# Designing a nanobody against YbgC

The target is the acyl-CoA thioester hydrolase YbgC from Planctomycetota: MSTEHFPQNVTVDSNTTQIVPRYVETDQGGVVHHTVYPIYFEVGRTELLRDNGLAYSELEKAGVFFVVSDMTVKYRRPAFYDEKLLLITTCTKTTNARVEHHYELKRAETGVTLAEGTTTLACIDKQGKVCRMPEFMFPED

The starting nanobody, numbered sequentially along its chain, is: QLQLVESGGGLVQAGGSMRLSCAASRNFKSYAVGWHRQAPGKQRELVAKILLDIPSYADSVKGRFTISRDNTKNTVYLQMNSLKVEDTAVYYCAAARFMSPESYWGQGTQVTVSS

Here is the predicted structure of the unmutated complex.
């Protein structure tokens, strides 16, 4: 039998994802390399979409594509190989062509914030041209 | 404001079928819509939802329930087949914008499945 998760709400705007950094993601001293954080952010927003009953791969089959147009990362404290981290991903704003997310990465043991960030995704068509998102993805005005 | 009104509930024998309707006061094409149920003494649970034209279901109803949407009638349906006594509950329709809190709820309709 397949295992499936079915959330209690029709939609959610936030998700917490566990991350355990792997050796390949770290430098010689076991510190997560600064270039890895966008990969963690992608994991977080992917899982947030799954909590809403969708996958980016399914949207892509339906002709809905996203690219990152803007990203910020603030590094506060190092994250280390093999420690448990919690990534909190929140969808903070949706317009007719863009989706914005905020990310907070915490050390699970202490609750201390290690990094923060944002992304802006732009909706694009099959030709790579910026387009309007499907109506279901932006707030009613 | 979007208003939702459920209908179609009632009494049905186990093994039977019933279709619930959720009529919206205006176009709801841009909403995620779901059916929740609450049995006496139990927590409310989402059993089916539809986003775009992509339905999804709780394991307890998969294969027996079908959610569908008719945007020309501003209505969402829940076709319930092979009903069991444990499906007895008040069924609520709910709607939300994608990745937003659920903001609109119907009043509920009682479904009672007798053995």
């Amino acid at each position: 039998m397949s295992t499936e998760h079915f959330p209690q709400n029709v939609t959610v705007d936030s998700n917490t994802t566990q991350i355990v950094p792997r050796y390949v993601e770290t430098d010689q001293g076991g510190v997560v390399h600064h270039t890895v954080y966008p990969i963690y952010f992608e994991v977080g927003r992917t899982e947030l979409l799954r909590d809403n009953g969708l996958a980016y791969s399914e949207l892509e089959k339906a002709g809905v594509f996203f690219v990152v147009s803007d990203m910020t990362v603030k590094y506060r404290r190092p994250a280390f190989y093999d420690e448990k981290l919690l990534l909190i991903t929140t969808c903070t704003k949706t317009t007719n062509a863009r989706v914005e997310h905020h990310y907070e990465l915490k050390r699970a043991e202490t609750g201390v914030t290690l990094a923060e960030g944002t992304t802006t995704l732009a909706c694009i068509d099959k030709q790579g041209k910026v387009c309007r998102m499907p109506e279901f993805m932006f707030p009613e005005d | 404001q979007l208003q939702l009104v459920e209908s179609g509930g009632g009494l049905v024998q186990a093994g039977g079928s019933m279709r619930l309707s959720c009529a919206a006061s205006r176009n709801f094409k841009s909403y995620a819509v779901g059916w929740h149920r609450q049995a006496p003494g139990k927590q409310r649970e989402l059993v089916a939802k539809i986003l775009l034209d992509i339905p999804s279901y709780a394991d307890s109803v998969k294969g027996r329930f079908t959610i569908s949407r008719d945007n020309t009638k501003n209505t969402v349906y829940l076709q319930m087949n092979s009903l069991k006594v444990e499906d007895t509950a008040v069924y609520y329709c709910a709607a939300a914008r994608f990745m937003s809190p659920e903001s609109y709820w119907g009043q509920g309709t009682q479904v009672t499945v007798s053995s």

Every structure and binding outcome here comes from prediction, and nothing has been measured.

## CDR2 and the target's N-terminal loop

Problem: How does the starting design fare with glutamate in place of Ser56, in CDR2?

Solution: It ranks lower, so the starting design remains the current lead. The serine only grazes the target's Phe6. With this larger, negatively charged side chain, the binder cannot be placed reliably, which leaves no new contacts to explain the drop.

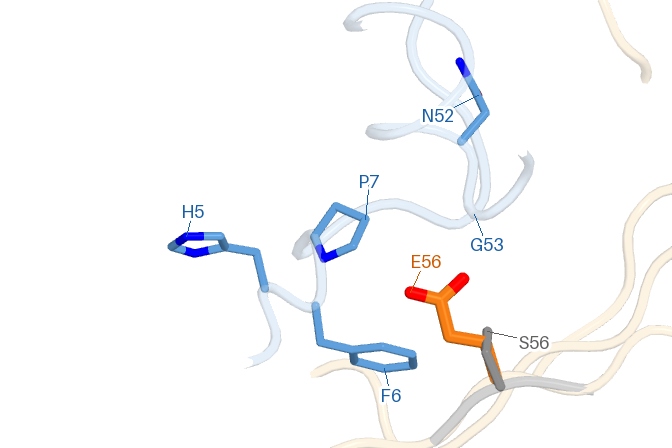
Glutamate (orange) in place of Ser56 (gray), overlaid on the earlier pose, with target residues including Phe6, Asn52 and Gly53 in blue. In every panel, a dashed line is a polar contact in that particular model; the text goes by what most predictions agree on, which may be fewer bonds.

Problem: What comes of valine in place of the binder's neighboring Tyr57?

Solution: The ranking hardly moves, and the mutation is not kept. Both side chains just brush the target's Phe6, suggesting that the aromatic ring adds little to this interface.

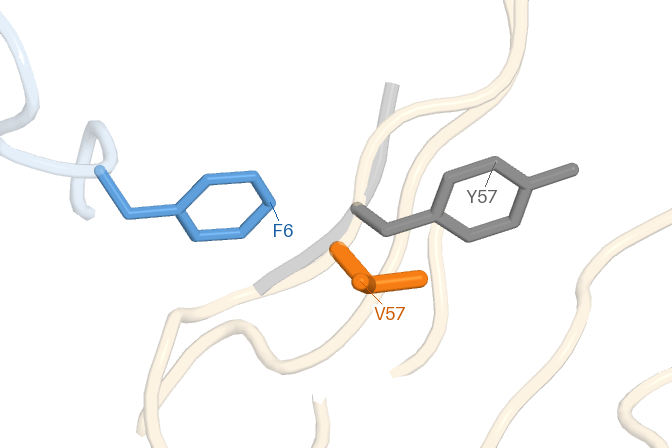
Valine in place of Tyr57, with the target's Phe6.

## The face formed by CDR1 and CDR3

Problem: What happens with aspartate in place of Phe98, in CDR3?

Solution: The variant ranks lower. The phenylalanine sits among the target's Leu49, Asn52, Leu54, Phe136 and Met137, whereas the aspartate variant has no dependable predicted position. Burying a charge in this mostly hydrophobic patch is probably costly.

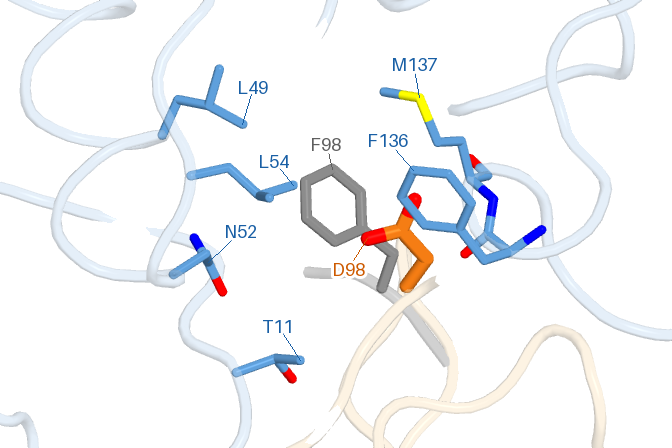
Aspartate in place of Phe98, overlaid on the earlier pose, with the target's Leu49, Leu54, Phe136 and Met137.

Problem: How does glutamate in place of Ala32, in CDR1, compare with the current lead?

Solution: It comes out lower. The alanine lightly touches the target's Val10 and Thr11, and after the mutation the arrangement of the complex is uncertain. There may be too little room or water here for a carboxylate.

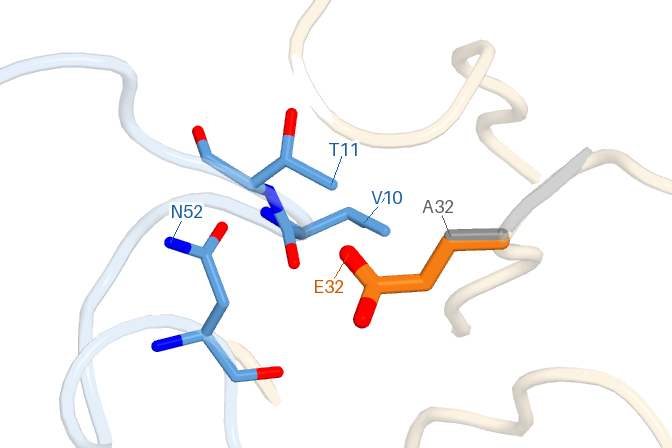
Glutamate in place of Ala32, overlaid on the earlier pose, with the target's Val10, Thr11 and Asn52.

Problem: What is the effect of glutamine in place of Tyr31, also in CDR1?

Solution: The design ranks lower. The tyrosine lies against the target's Glu140 and hydrogen-bonds to it, while the variant yields no trustworthy complex. Glutamine can also donate a hydrogen bond, so the ring's shape and reach may be what matters.

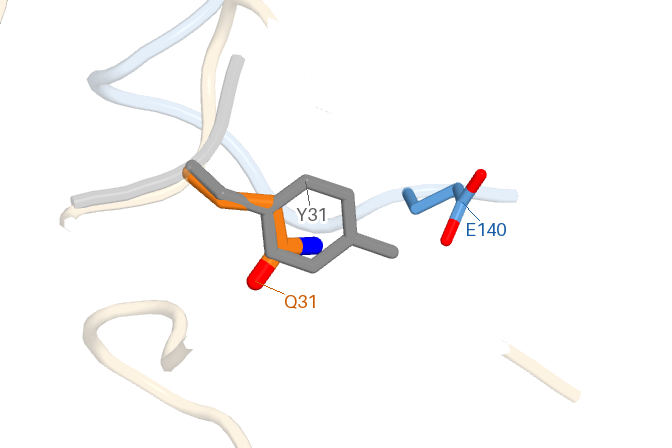
Glutamine in place of Tyr31, overlaid on the earlier pose, with the target's Glu140.

Problem: Where does aspartate in place of Glu102, in CDR3, leave the design?

Solution: It ranks about level with the current lead, which stays. The glutamate rests on the target's Asn9 and Val10 and hydrogen-bonds to the Val10 backbone; the shorter aspartate holds no consistent contact. Gains elsewhere may compensate, as binder Lys49 bonds to the backbone of target Asp51 and binder Met99 meets target Val12.

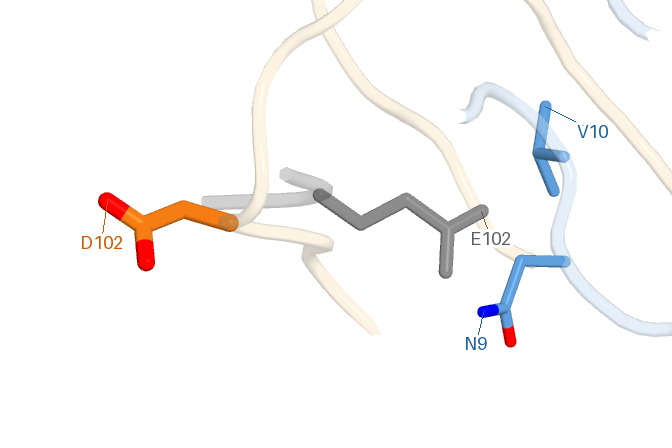
Aspartate in place of Glu102, with the target's Asn9 and Val10.

Problem: What follows from tryptophan in place of Arg97, in CDR3?

Solution: This variant ranks lower. The arginine lies along the target's Phe138 and Pro139, and its backbone hydrogen-bonds to target Thr11. No reliable placement emerges with tryptophan, perhaps because a rigid, neutral ring suits the target's acidic tail less well than a flexible, positive chain.

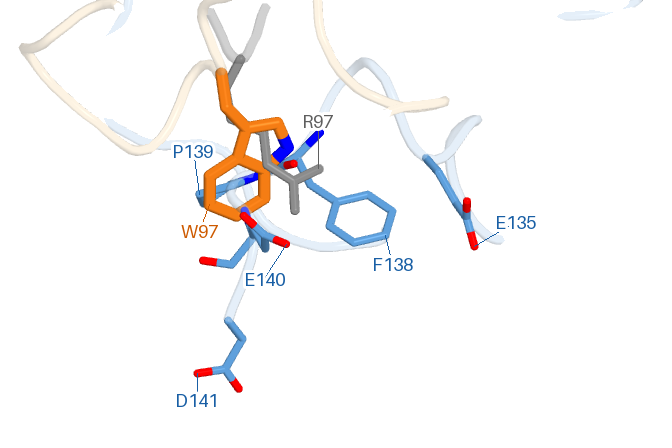
Tryptophan in place of Arg97, overlaid on the earlier pose, with the target's Phe138, Pro139, Glu140 and Asp141.

Problem: How does the binder fare with asparagine in place of Ala96, in CDR3?

Solution: It ranks lower than the current lead. The alanine makes glancing contact with the target's Thr11, and with asparagine the prediction settles on no clear binding mode. Crowding by the larger, polar side chain is one possible cause.

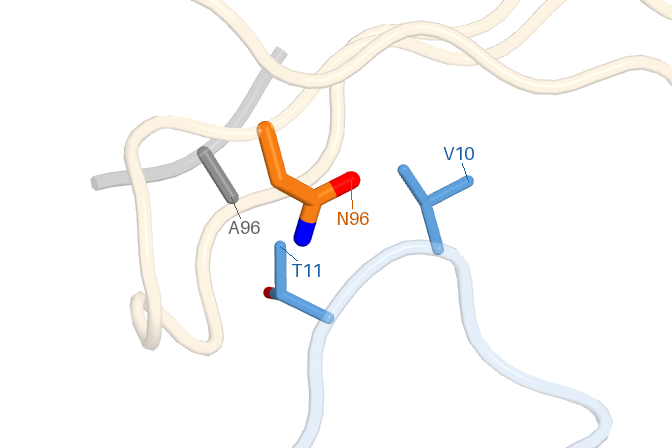
Asparagine in place of Ala96, with the target's Val10 and Thr11.

Problem: What does aspartate in place of Tyr31 do in CDR1?

Solution: It sends the design lower in the ranking. The tyrosine has a hydrogen bond to the target's Glu140, but this variant cannot be positioned with confidence. Like glutamine, aspartate lacks the ring, and its charge may also repel Glu140.

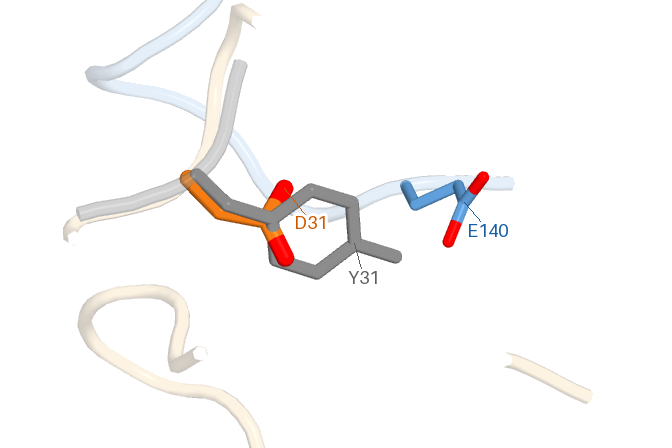
Aspartate in place of Tyr31, overlaid on the earlier pose, with the target's Glu140.

Problem: What happens with leucine in place of Phe98, in CDR3?

Solution: The variant ranks higher and becomes the current lead. Leucine keeps the contacts with the target's Asn52, Phe136 and Met137, gives up Leu49 and Leu54, and adds Thr11 and a backbone-to-backbone hydrogen bond with Phe136. Nearby, binder Met99 leaves target Leu48 and Leu49 and reaches Thr94. Unlike aspartate, leucine preserves the hydrophobic character, and its smaller size may let the loop settle closer.

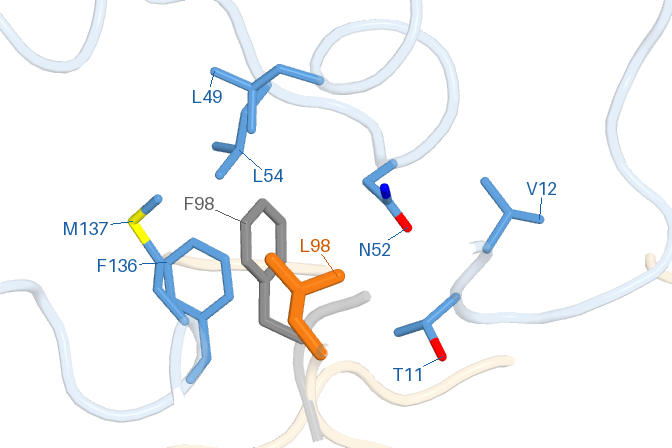
Leucine in place of Phe98, with the target's Thr11, Asn52, Phe136 and Met137.

## CDR2 near the target's Gly53

Problem: With Leu98 carried forward, how does the binder respond to arginine in place of Ser56?

Solution: It ranks lower, and the serine stays. Arginine exchanges a faint touch on the target's Phe6 for packing against Gly53, while binder Met99 loses target Thr94. The new charge finds no partner in this model, which may leave that loss uncompensated.

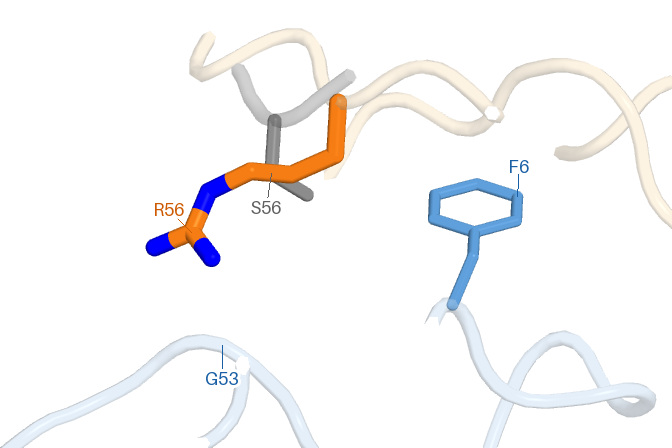
Arginine in place of Ser56, with the target's Phe6 and Gly53.

Problem: What comes of phenylalanine in place of Ile54, in CDR2?

Solution: The rank is essentially unchanged, so the current lead keeps its isoleucine. That residue only skims the target's Gly53, whereas the ring rests against target Leu54 and Glu58. The added contact brings no evident advantage, for reasons the structure does not reveal.

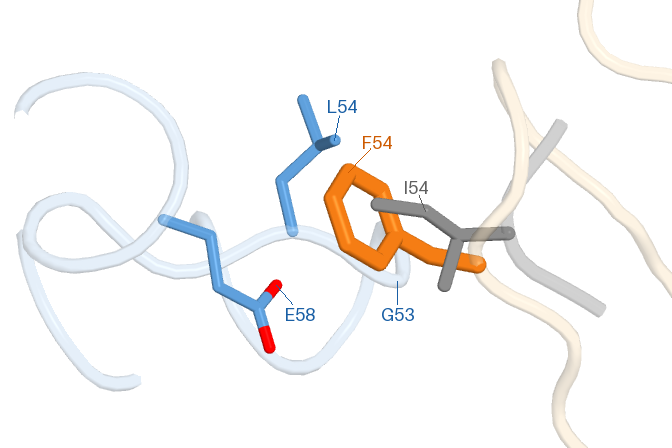
Phenylalanine in place of Ile54, with the target's Gly53, Leu54 and Glu58.

## Across the target's helices and adjoining loops

Problem: What is the effect of tyrosine in place of Met99, in CDR3?

Solution: The design ranks higher and takes over as the current lead. The methionine lies along target residues Cys91 to Thr94 and touches Pro139. Tyrosine keeps Cys91 and reaches the target's Asp13, Leu48 and Asn52, while the backbones of binder Arg97 and Ser100 gain hydrogen bonds to target Thr11. A ring with a polar tip plausibly suits this partly hydrophobic, partly polar surface.

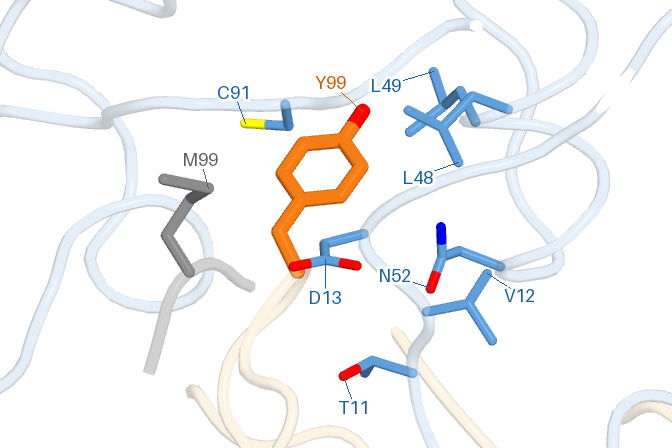
Tyrosine in place of Met99, with the old binder overlaid on the new pose and the target's Asp13, Leu48, Asn52 and Cys91.

Problem: How does the binder carrying Leu98 and Tyr99 fare with isoleucine in place of Gly34, in CDR1?

Solution: It ranks lower. Glycine scarcely reaches the target's Val10; isoleucine presses against it, and the whole binder shifts. Some contacts form, including binder Leu52 with target Pro134, but framework His36 loses its hydrogen bond to the target's Gln8 backbone, and framework Leu46 leaves target Phe6 and Gln8. The added bulk seems to pry the framework off this loop.

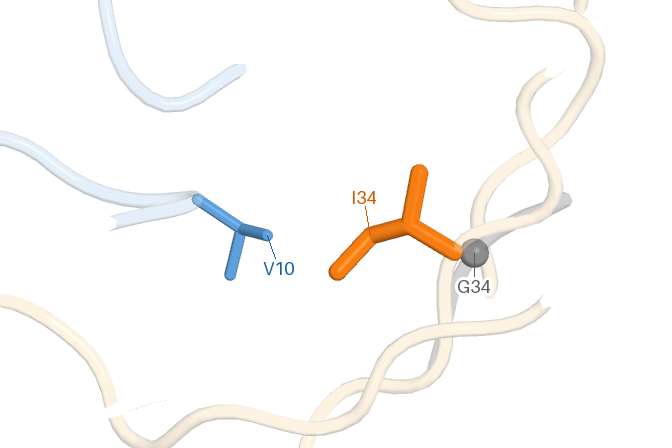
Isoleucine in place of Gly34, with the old binder overlaid on the new pose and the target's Val10.

Problem: What does arginine in place of Ser56 do in the binder carrying Leu98 and Tyr99?

Solution: It ranks far higher, making this variant the current lead. The serine rests on the target's Phe6. Arginine instead lies against target Gly53, hydrogen-bonds to its backbone and forms a salt bridge with Glu58. Binder Arg97 also gains a salt bridge, with target Glu140.

The same mutation ranks lower when the binder has Met99. Tyr99 is the only sequence difference, so it may seat the binder in a way that brings Glu58 within the arginine's reach.

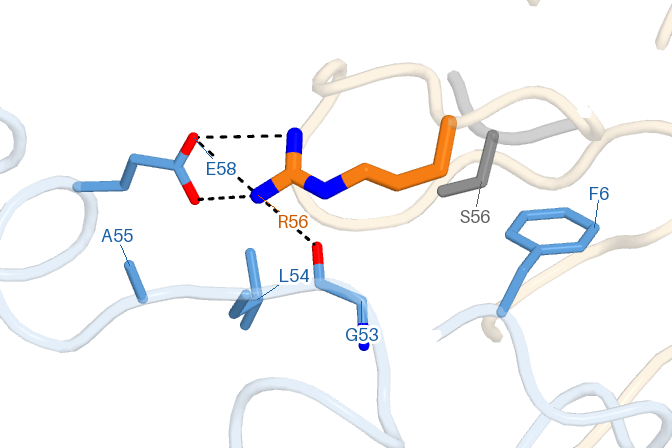
Arginine in place of Ser56, with the target's Phe6, Gly53 and Glu58.

Problem: With Arg56 also carried forward, what follows from aspartate in place of Ala32, in CDR1?

Solution: The variant ranks far lower. Alanine brushes the target's Val10 and Thr11, and aspartate makes similarly faint contact with Val10 and Asn52. Although new hydrogen bonds appear elsewhere, binder His36 and Leu46 lose theirs to target Gln8. As with glutamate here, a larger side chain with an unpaired charge probably disturbs the fit.

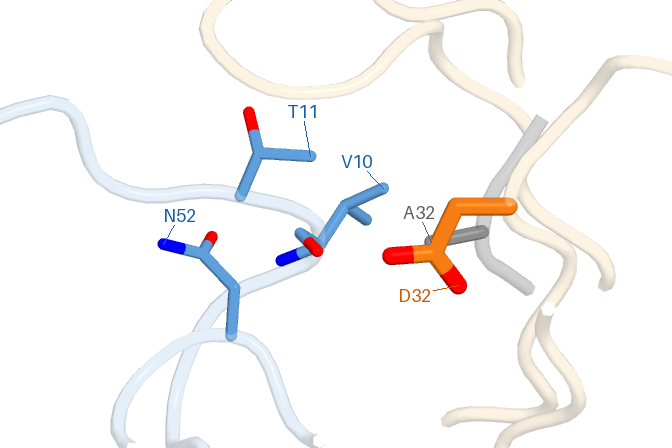
Aspartate in place of Ala32, with the target's Val10, Thr11 and Asn52.

Problem: Where does serine in place of Pro101, in CDR3, leave the design?

Solution: It roughly ties with the current lead and is not adopted. Proline leans on the target's Asp13, which serine only grazes, and binder Tyr99 loses its backbone hydrogen bond with that residue. These Asp13 contacts appear to be dispensable.

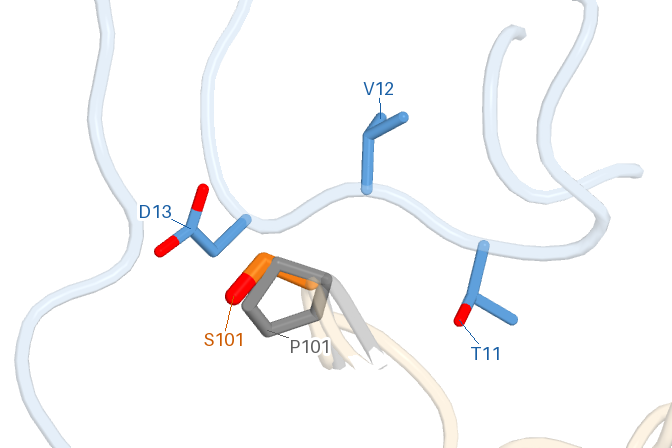
Serine in place of Pro101, with the target's Thr11, Val12 and Asp13.

Problem: How does threonine in place of Tyr99, in CDR3, compare with the current lead?

Solution: It ranks far lower. The tyrosine contacts the target's Leu48, Asn52, Cys91 and Thr94, and its backbone hydrogen-bonds to Asp13 and Asn52. Threonine keeps only Thr94 of these and meets Met137 and Phe138, while binder Ser100 loses its backbone bond to target Thr11. The short, branched side chain probably cannot fill the space that tyrosine occupies.

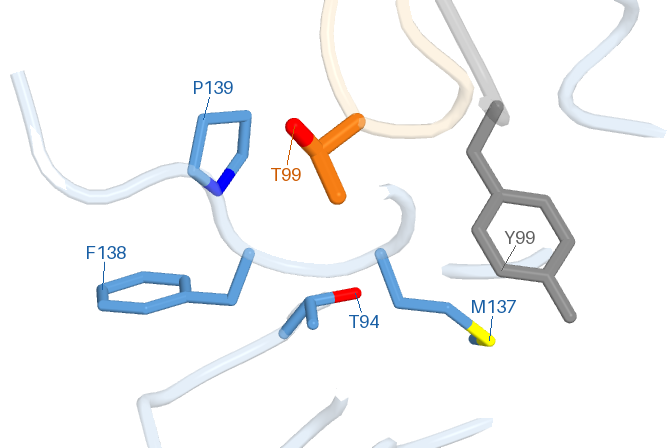
Threonine in place of Tyr99, with the old binder overlaid on the new pose and the target's Thr94, Met137, Phe138 and Pro139.

## The whole interface

The best design has arginine in place of Ser56, leucine in place of Phe98 and tyrosine in place of Met99. It ranks far higher than the starting design, and its interface is predicted with confidence.

Its sequence is: QLQLVESGGGLVQAGGSMRLSCAASRNFKSYAVGWHRQAPGKQRELVAKILLDIPRYADSVKGRFTISRDNTKNTVYLQMNSLKVEDTAVYYCAAARLYSPESYWGQGTQVTVSS

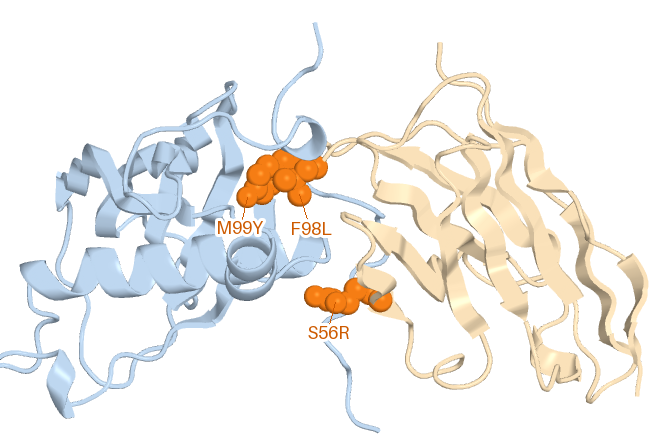
The final complex, with the target in pale blue, the binder in pale orange and the side chains that differ from the start as orange spheres.

## What YbgC wants from a binder

The predictions favor an interface centered on CDR3. Binder position 98 suits a hydrophobic side chain against the target's Phe136 and Met137, with leucine preferred to phenylalanine. At position 99, tyrosine spans the target's Leu48, Asn52 and Cys91 and outranks both methionine and threonine. On either side, the backbones of binder Arg97 and Ser100 hydrogen-bond to target Thr11.

Around this center, the models favor positive charges that can reach acidic partners: binder Arg97 with target Glu140 and, once Tyr99 is present, binder Arg56 with target Glu58. The binder's Leu51 and Leu52 cover target Leu54 and Phe136, while framework His36 and Leu46 hold the target's loop around Gln8, although no variant tests these positions directly.

Small residues are favored at binder positions 32, 34 and 96, facing the target's Val10 and Thr11. Binder Tyr31 outranks both replacements in the starting design, though it is not among the final contacts. The predictions argue against acidic side chains at binder positions 31, 32, 56 and 98, tryptophan at 97, a short side chain such as threonine at 99, and added bulk against the target's N-terminal loop.